Designing a nanobody against a DUF1801 protein

The target is a DUF1801 domain-containing protein from Litorilituus sediminis, possibly a single domain of it.

Target sequence: MDSKVQEVINLYPKEIAQRLYQVRTLIYATAQEHNIGAITETLKWGEPSYISPVGSTIRLGWKKQTPDNYYVYFHCKTSIIETIKEVYGEKFSYQGNRALVFNINQTLNNATLAHCLSLSLKYKK

Starting nanobody: QVQLQESGGGLVQAGGSLRLSCAASGSMSRFLFMTWYRQAPGKQREWVATMENDGDINYASSVEGRFTLSRDNAKNTVYLQMNSLKPEDTAVYYCNLATIFGEYWGQGTQVTVSS

In silico complex, binder last:
């Protein structure tokens, strides 16, 4: 794990940090499953970012104003959130066309999230 | 396909200890997380502890320092050692194994801590 990314995530509430580590693990597992190649882990605007060599960047976030939520961001110029809304509808919560919103009191569905992550990791253009 | 079997629950006095087991049968290749959750009557399911496939372990703040997660790779079993138990630890404890394709749940084992 990149040390600066780890430092940022460890400043979040402990259960949020654990959820973001689970999403991170799922990003790498999804990339491996789809033969994406090496993911670059870095910070973008202070947030953990996962750069696909062939697709679009995934960003993870947390906001102090909503302390029990965590966020998976997709690039705003992609159709990824629109596609997720069409396929999954209300099975996810959304912040506009930018993010999936999760709450620490909800069980994470790894298979459906992995599918969403794959849309970004393989997103052309 | 993976099947999970939980054991080790029971009745214990406050301050006591229990060891929960979660035994997996079938292929465990490519698992991502093994997680313990608990649910008390009338409450939401609560995250307790998670082991990643690389061996990293994380605990909920309510149990850190009291609970210890461990794995026996030869037996495909994950253990939750619960020490210094409190009445608020009373719940049904569930084992969850996550893969990229989905999740597997055990049936749950009851832990009751009397004061």
């Amino acid at each position: 794990m990149d040390s600066k990314v780890q430092e940022v995530i460890n400043l979040y509430p402990k259960e949020i940090a654990q959820r973001l580590y689970q999403v991170r693990t799922l990003i790498y597992a999804t990339a491996q499953e789809h033969n994406i190649g090496a993911i670059t882990e870095t910070l973008k605007w202070g947030e953990p970012s996962y750069i696909s060599p062939v697709g679009s960047t995934i960003r993870l976030g947390w906001k102090k104003q909503t302390p029990d939520n965590y966020y998976v961001y997709f690039h705003c110029k992609t159709s990824i959130i629109e596609t997720i809304k069409e396929v999954y509808g209300e099975k996810f919560s959304y912040q506009g066309n930018r993010a999936l919103v999760f709450n620490i009191n909800q069980t994470l569905n790894n298979a459906t999230l992995a599918h969403c992550l794959s849309l970004s990791l393989k997103y052309k253009k | 396909q993976v099947q999970l079997q939980e054991s080790g629950g029971g009745l214990v006095q406050a301050g006591g200890s229990l060891r929960l087991s979660c035994a997996a049968s079938g292929s465990m290749s490519r698992f991502l997380f093994m997680t313990w959750y608990r649910q008390a009557p009338g409450k939401q399911r609560e995250w307790v502890a998670t082991m990643e496939n690389d061996g990293d372990i994380n605990y909920a703040s309510s149990v850190e320092g009291r609970f210890t997660l461990s794995r026996d790779n030869a037996k495909n079993t994950v253990y939750l050692q619960m020490n210094s138990l409190k009445p608020e630890d009373t719940a049904v404890y569930y084992c969850n194994l996550a893969t990229i394709f989905g999740e597997y749940w055990g049936q749950g084992t009851q832990v009751t801590v009397s004061s």

The site is a largely helical face, running from target K14 and Q18 past T25 and A29 to E33, with N110 alongside. Numbering is sequential along each chain, not by an antibody scheme. Every structure and outcome here is computed, with no binding measurement behind it. Substitutions are always in the binder, and each variant is compared with the current lead, initially the starting nanobody.

1. Problem. Binder N58, in CDR2, hydrogen-bonds to target Q18. Do the predictions advise against N58V? Solution. Yes, predicted binding drops, and the starting design stays. No reliable pose emerges. Valine cannot make the side-chain hydrogen bond, which this particular design may depend on.

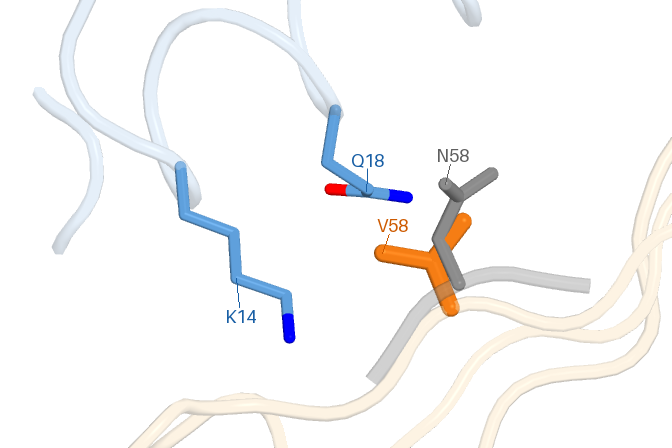
N58V near target K14 and Q18, with the old side chain gray, the new one orange and target residues blue. Throughout, dashed lines are the polar contacts of just the one model drawn; only those that persist from model to model count as bonds in the text.

2. Problem. In CDR3, T99 grazes target N110 and F101 rests against target E33. Is T99S with F101V expected to enhance or reduce affinity? Solution. It is expected to enhance it, and this becomes the current lead. S99 grazes target N110 and A111, V101 only brushes A111, and framework Q44 gains a hydrogen bond to target N105. With packing lost too, the contacts do not readily explain the gain.

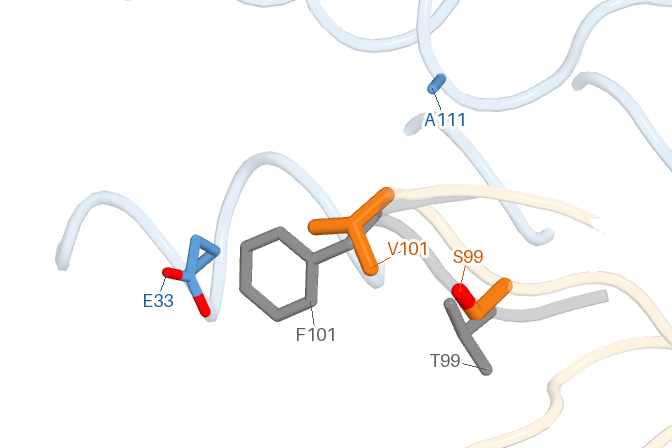
F101V and T99S, with target E33 and A111.

3. Problem. V101 hardly reaches target A111. Is predicted binding lower or higher after the reversion V101F? Solution. Higher, and F101 is kept. The ring again lies against target E33, probably covering side-chain carbons that valine cannot reach. The current lead now differs from the start only by T99S, so serine appears responsible for the earlier gain.

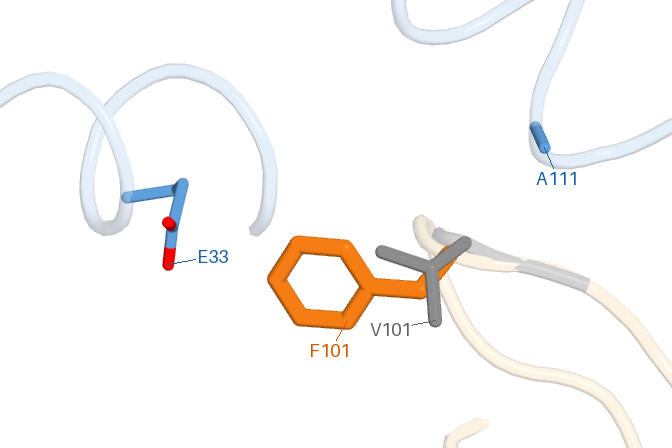
V101F, with target E33 and A111.

4. Problem. E52, in CDR2, hydrogen-bonds to target T25. Should E52Y be avoided? Solution. Yes, predicted binding falls sharply. Tyrosine meets target Y21 and Q22 and hydrogen-bonds to the Q18 backbone, but binder F33 loses target L26 and F101 loses E33. Satisfying the hydroxyl may shift the binder at the expense of distant contacts.

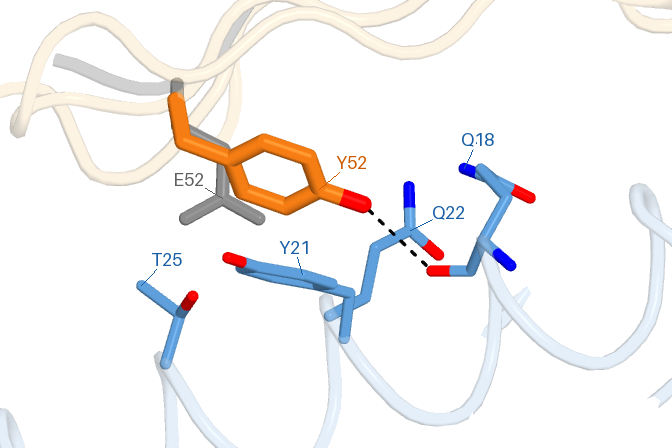
E52Y, with target Q18, Y21, Q22 and T25.

5. Problem. In CDR3, A98 just touches target N110, while I100 sits against target A29, E33 and A114. Is A98E with I100L expected to enhance or reduce affinity? Solution. A large reduction is expected, and the pair is dropped. The complex has no dependable pose. A charged glutamate may fit poorly where alanine sat, but this variant cannot separate the two substitutions.

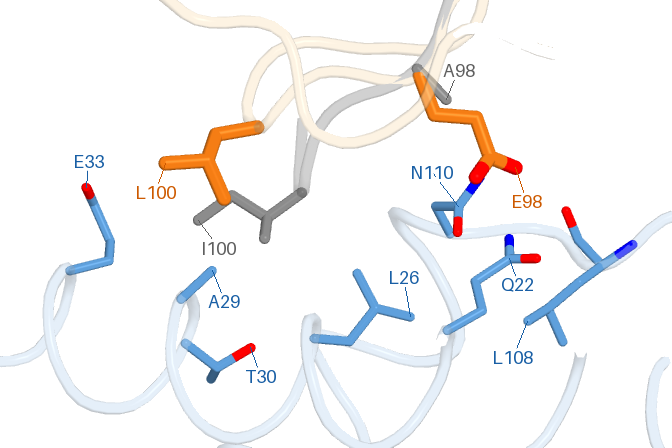
I100L and A98E laid onto the earlier design's pose, with target Q22, L26, A29, T30, E33, L108 and N110.

6. Problem. In CDR1, L32 contacts target T25 and A29, and F33 covers target Q22, T25, L26 and N110. Is modelled binding lower or higher after L32R with F33Y? Solution. Much lower, with no convincing pose, so neither is kept. Both put polar groups into a hydrophobic contact, where shedding water is probably costly. Either could be responsible.

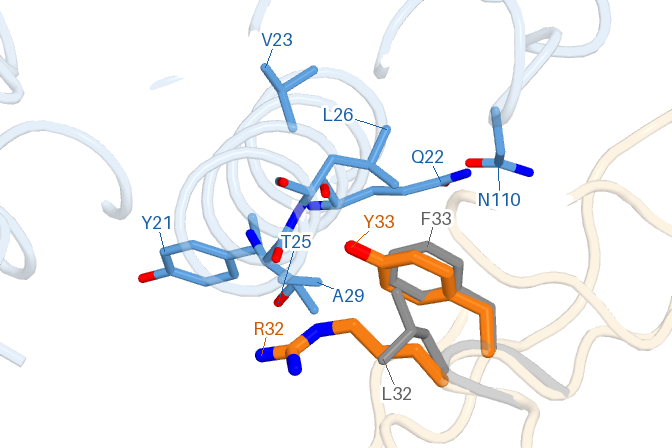
F33Y and L32R laid onto the earlier design's pose, with target Y21, Q22, V23, T25, L26, A29 and N110.

7. Problem. I100 nestles against target A29, E33 and A114. Do the predictions advise against I100F? Solution. Yes, computed binding is far weaker. Phenylalanine keeps those neighbours and adds target T30, but binder L32 loses target T25. The ring may be too bulky here, lifting CDR1 off the helix.

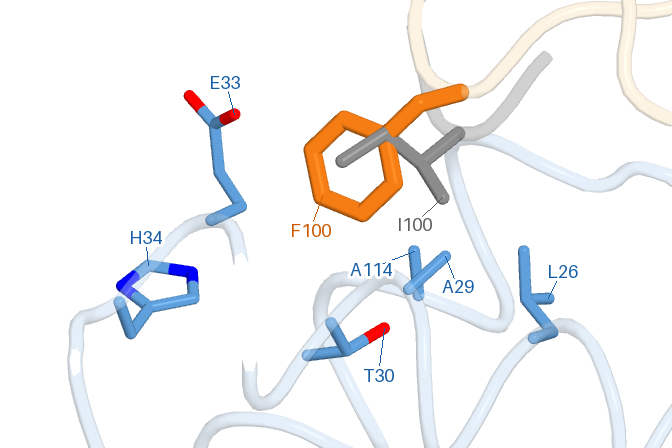
I100F, with target L26, A29, T30, E33, H34 and A114.

8. Problem. D56, in CDR2, has no lasting target contact, and I100 lies against target A29, E33 and A114. Is D56L with I100L expected to enhance or reduce affinity? Solution. A large enhancement is expected, and both enter the current lead. L56 settles on target Y21, which binder E52 now also touches. L100 retains the isoleucine's neighbours and forms a backbone hydrogen bond with target A111, while the S99 backbone bonds to target N110. Covering the tyrosine and seating CDR3 more closely could both help. Since L100 is acceptable here, A98E is the likelier problem in variant 5.

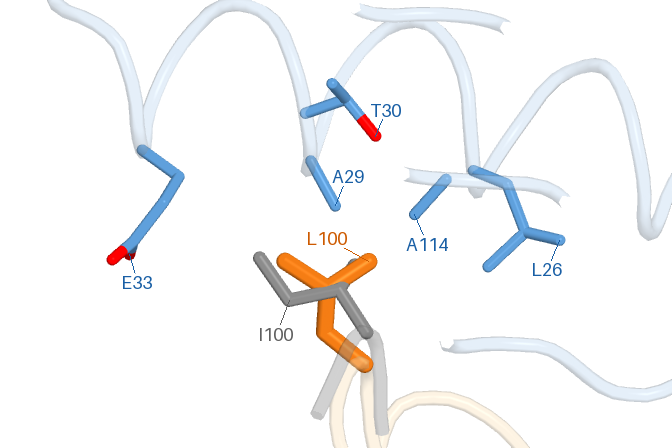
I100L, with target L26, A29, T30, E33 and A114.

9. Problem. Binder F33 spans target Q22, T25, L26 and N110. Is predicted binding lower or higher after F33L? Solution. Much lower, so F33 stays. Leucine reaches only Q22 and T25. In CDR3, S99 loses its bond to target N110 and L100 leaves target A114. The broad ring probably fills the space between the target's helices and supports the neighbouring loop.

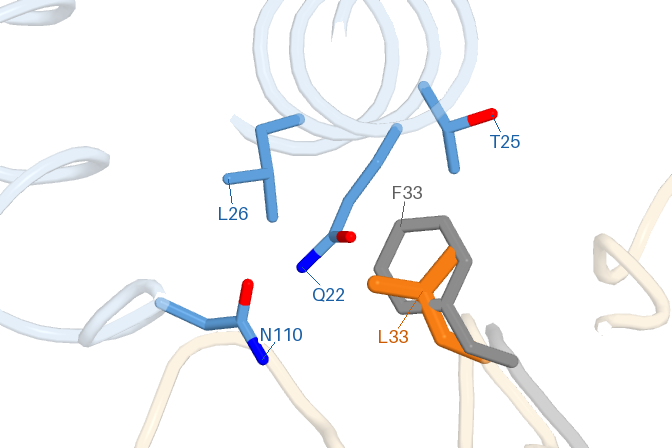
F33L, with target Q22, T25, L26 and N110.

10. Problem. N58 now leans on target Q18, and F101 on target E33. Should N58Y with F101W be avoided? Solution. Yes, predicted binding drops steeply. Y58 contacts target Q18 and Y21, but binder E52 and L56 both lose Y21. W101 only skims target E33 and A111, and the S99 bond goes. Tyrosine may crowd out its neighbours, though tryptophan could contribute.

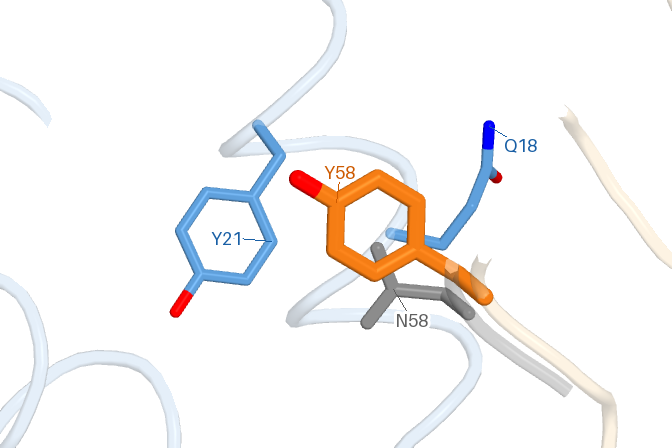
N58Y, with target Q18 and Y21.

11. Problem. The S99 backbone hydrogen-bonds to target N110. Is S99K expected to enhance or reduce affinity? Solution. It is expected to reduce it, and the current lead stands. Lysine only grazes N110, and binder T50 loses target Q18. In this setting the longer side chain may nudge the loop without finding a partner of its own.

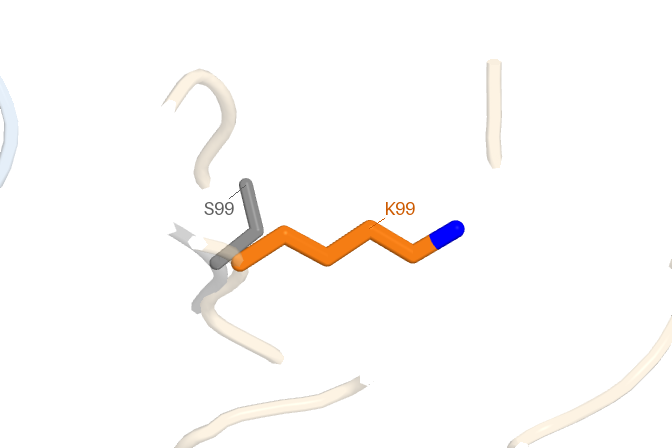
S99K, with no target residue close enough to be drawn.

12. Problem. L100 contacts target A29, E33 and A114, and its backbone bonds to A111. Is modelled binding lower or higher after L100P? Solution. Neither; it is essentially the same, and leucine is retained. Proline has no backbone NH to donate, and the bonds to target A111 and N110 both disappear. It rests on target L26 and A114 instead. That packing, or a stiffer loop, may compensate.

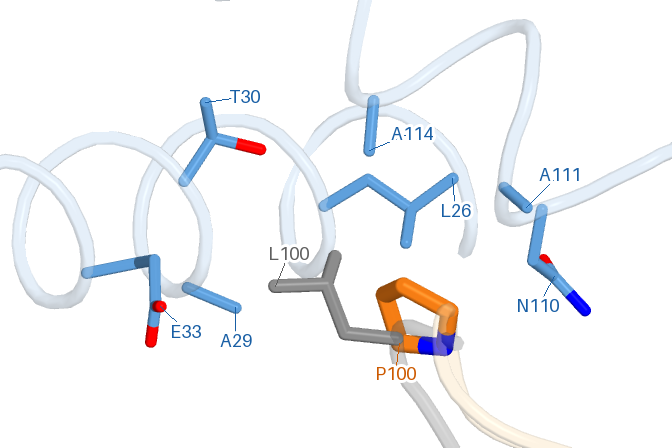
L100P, with target L26, A29, T30, E33, N110, A111 and A114.

13. Problem. Y59, in CDR2, brushes target K14, and F101 lies on target E33. Should Y59R with F101W be avoided? Solution. Not necessarily; the pair is predicted to be neutral, though it is not adopted. R59 still only brushes K14, and W101 takes over the E33 contact. Tryptophan seems tolerated, which points toward N58Y as the difficulty in variant 10.

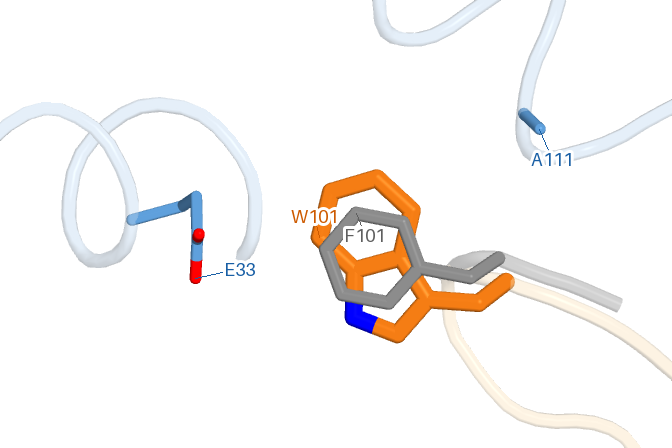
F101W, with target E33 and A111.

14. Problem. T50, in CDR2, touches target Q18, while L100 covers target A29, E33 and A114 and bonds to A111. Is T50N with L100S expected to enhance or reduce affinity? Solution. It is expected to reduce it greatly, and both are discarded. No trustworthy pose is found. Small, polar serine probably leaves the alanine-rich patch uncovered, but T50N may share the blame.

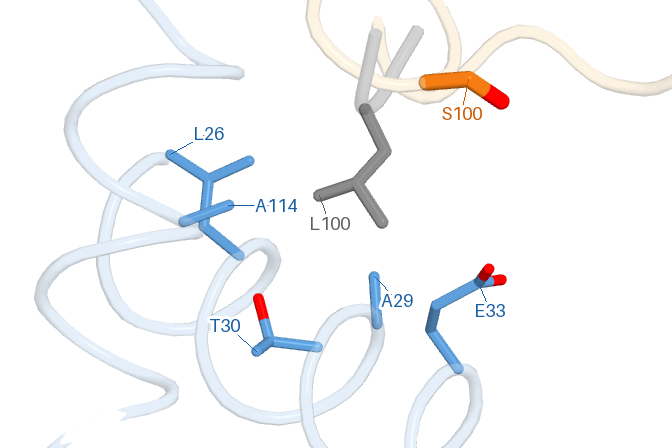
L100S laid onto the earlier design's pose, with target L26, A29, T30, E33 and A114.

15. Problem. N58 rests on target Q18, and A98 makes slight contact with target N110. Is predicted binding lower or higher after N58L with A98T? Solution. Far lower, so the current lead is unchanged. L58 reaches target Q18 and Y21, and T98 presses on N110, but S99 loses its bond to N110 and L100 loses target A114. These losses lie beside position 98, suggesting that threonine displaces CDR3, although the substitutions are not tested separately.

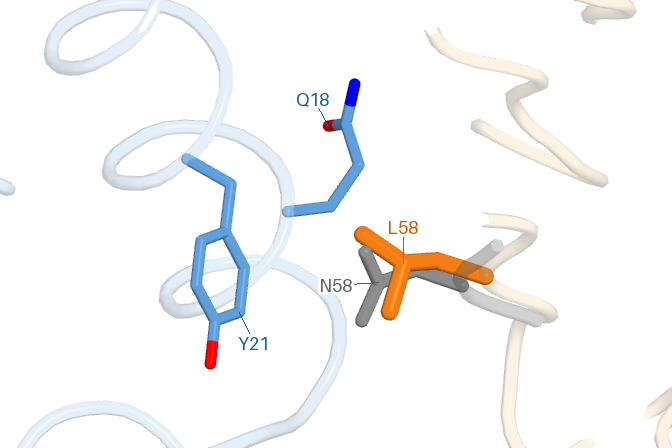
N58L, with target Q18 and Y21.

16. Problem. In the current lead, N58 lies against target Q18. Do the predictions advise against N58V here? Solution. No, it boosts predicted binding and is carried forward. Valine contacts target Q18 and Y21, and binder E52 gains a hydrogen bond to the target Q22 backbone. In variant 1, this substitution removed a hydrogen bond. Here the asparagine was only packing, and valine can plausibly join L56 in a hydrophobic patch over Y21.

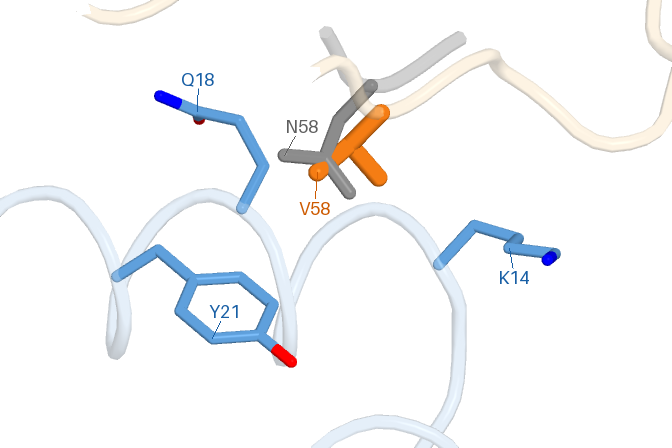
N58V, with target K14, Q18 and Y21.

17. Problem. In CDR2, D54 has no persistent target contact, and L56 covers target Y21. Is D54N with L56D expected to enhance or reduce affinity? Solution. A large reduction is expected, and neither is kept. Neither new residue holds a contact, binder E52 loses target Y21 and its bond to Q22, and framework W47 loses target K14. Uncovering Y21 is a likely cause, though removing the charge at 54 could also matter.

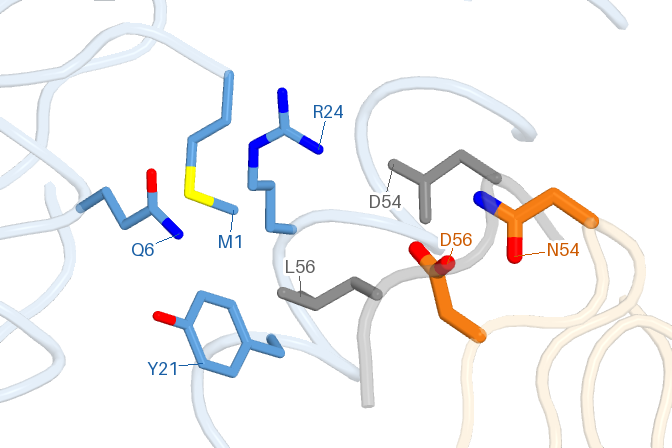
L56D and D54N, with target M1, Q6, Y21 and R24.

18. Problem. E52 touches target Y21 and hydrogen-bonds to target T25 and the Q22 backbone, while the S99 backbone bonds to target N110. Is predicted binding lower or higher after E52F with S99K? Solution. Higher, and both join the current lead. F52 lies across target Q18, Y21 and Q22. Binder D54 gains a salt bridge to target R24, and T50 hydrogen-bonds to Q18. K99 only grazes N110, and L100 loses its bond to target A111. Since S99K alone lowered predicted binding earlier, E52F is the likelier source of the gain. Unlike tyrosine in variant 4, phenylalanine has no hydroxyl to satisfy, and it has L56 and V58 beside it.

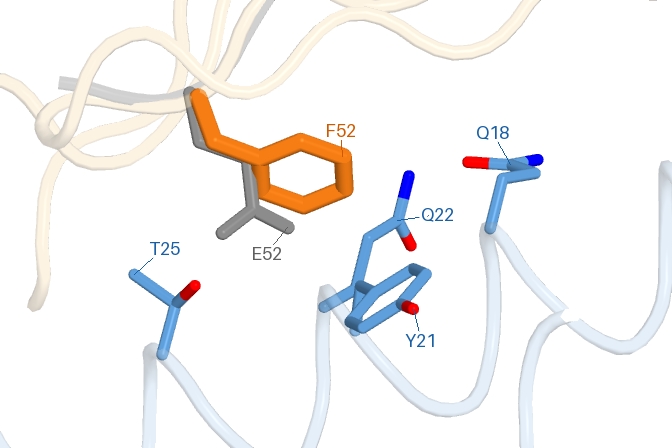
E52F, with target Q18, Y21, Q22 and T25.

This last variant is the best overall. It carries E52F, D56L, N58V, T99K and I100L relative to the start, has a confidently modelled interface, and is predicted to bind far better.

Final nanobody: QVQLQESGGGLVQAGGSLRLSCAASGSMSRFLFMTWYRQAPGKQREWVATMFNDGLIVYASSVEGRFTLSRDNAKNTVYLQMNSLKPEDTAVYYCNLAKLFGEYWGQGTQVTVSS

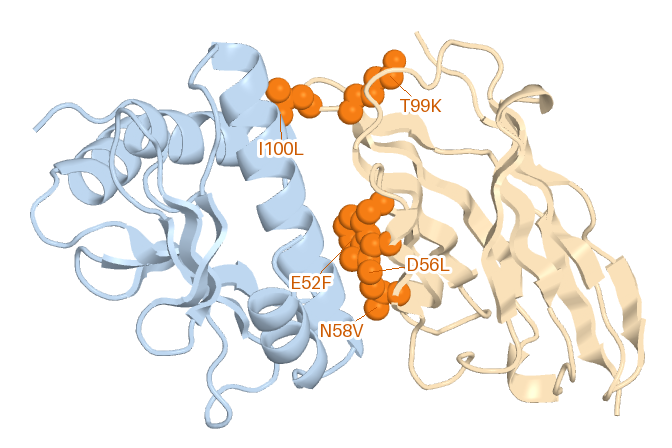
The final complex, with the target pale blue, the binder pale orange and side chains that differ from the start as orange spheres.

The predictions favor a binder that covers this helical face with well-fitted hydrophobic side chains. In CDR2, F52, L56 and V58 gather around target Y21, with valine helping only in the later design that already has L56. In CDR1, L32 and the ring of F33 cover target Q22, T25 and A29. In CDR3, position 100 suits leucine or proline, and position 101 an aromatic ring against target E33. Polar contacts complete the interface: binder T50 with target Q18, D54 with target R24, and framework E64 with target K14, beside the packing of W47.

The predictions disfavor leucine at 33, phenylalanine at 100 and, in the setting tried, tyrosine at 52. On the weaker evidence of paired substitutions, they also argue against added polarity at 32, 33, 56 and 100, tyrosine at 58, and anything larger than alanine at 98.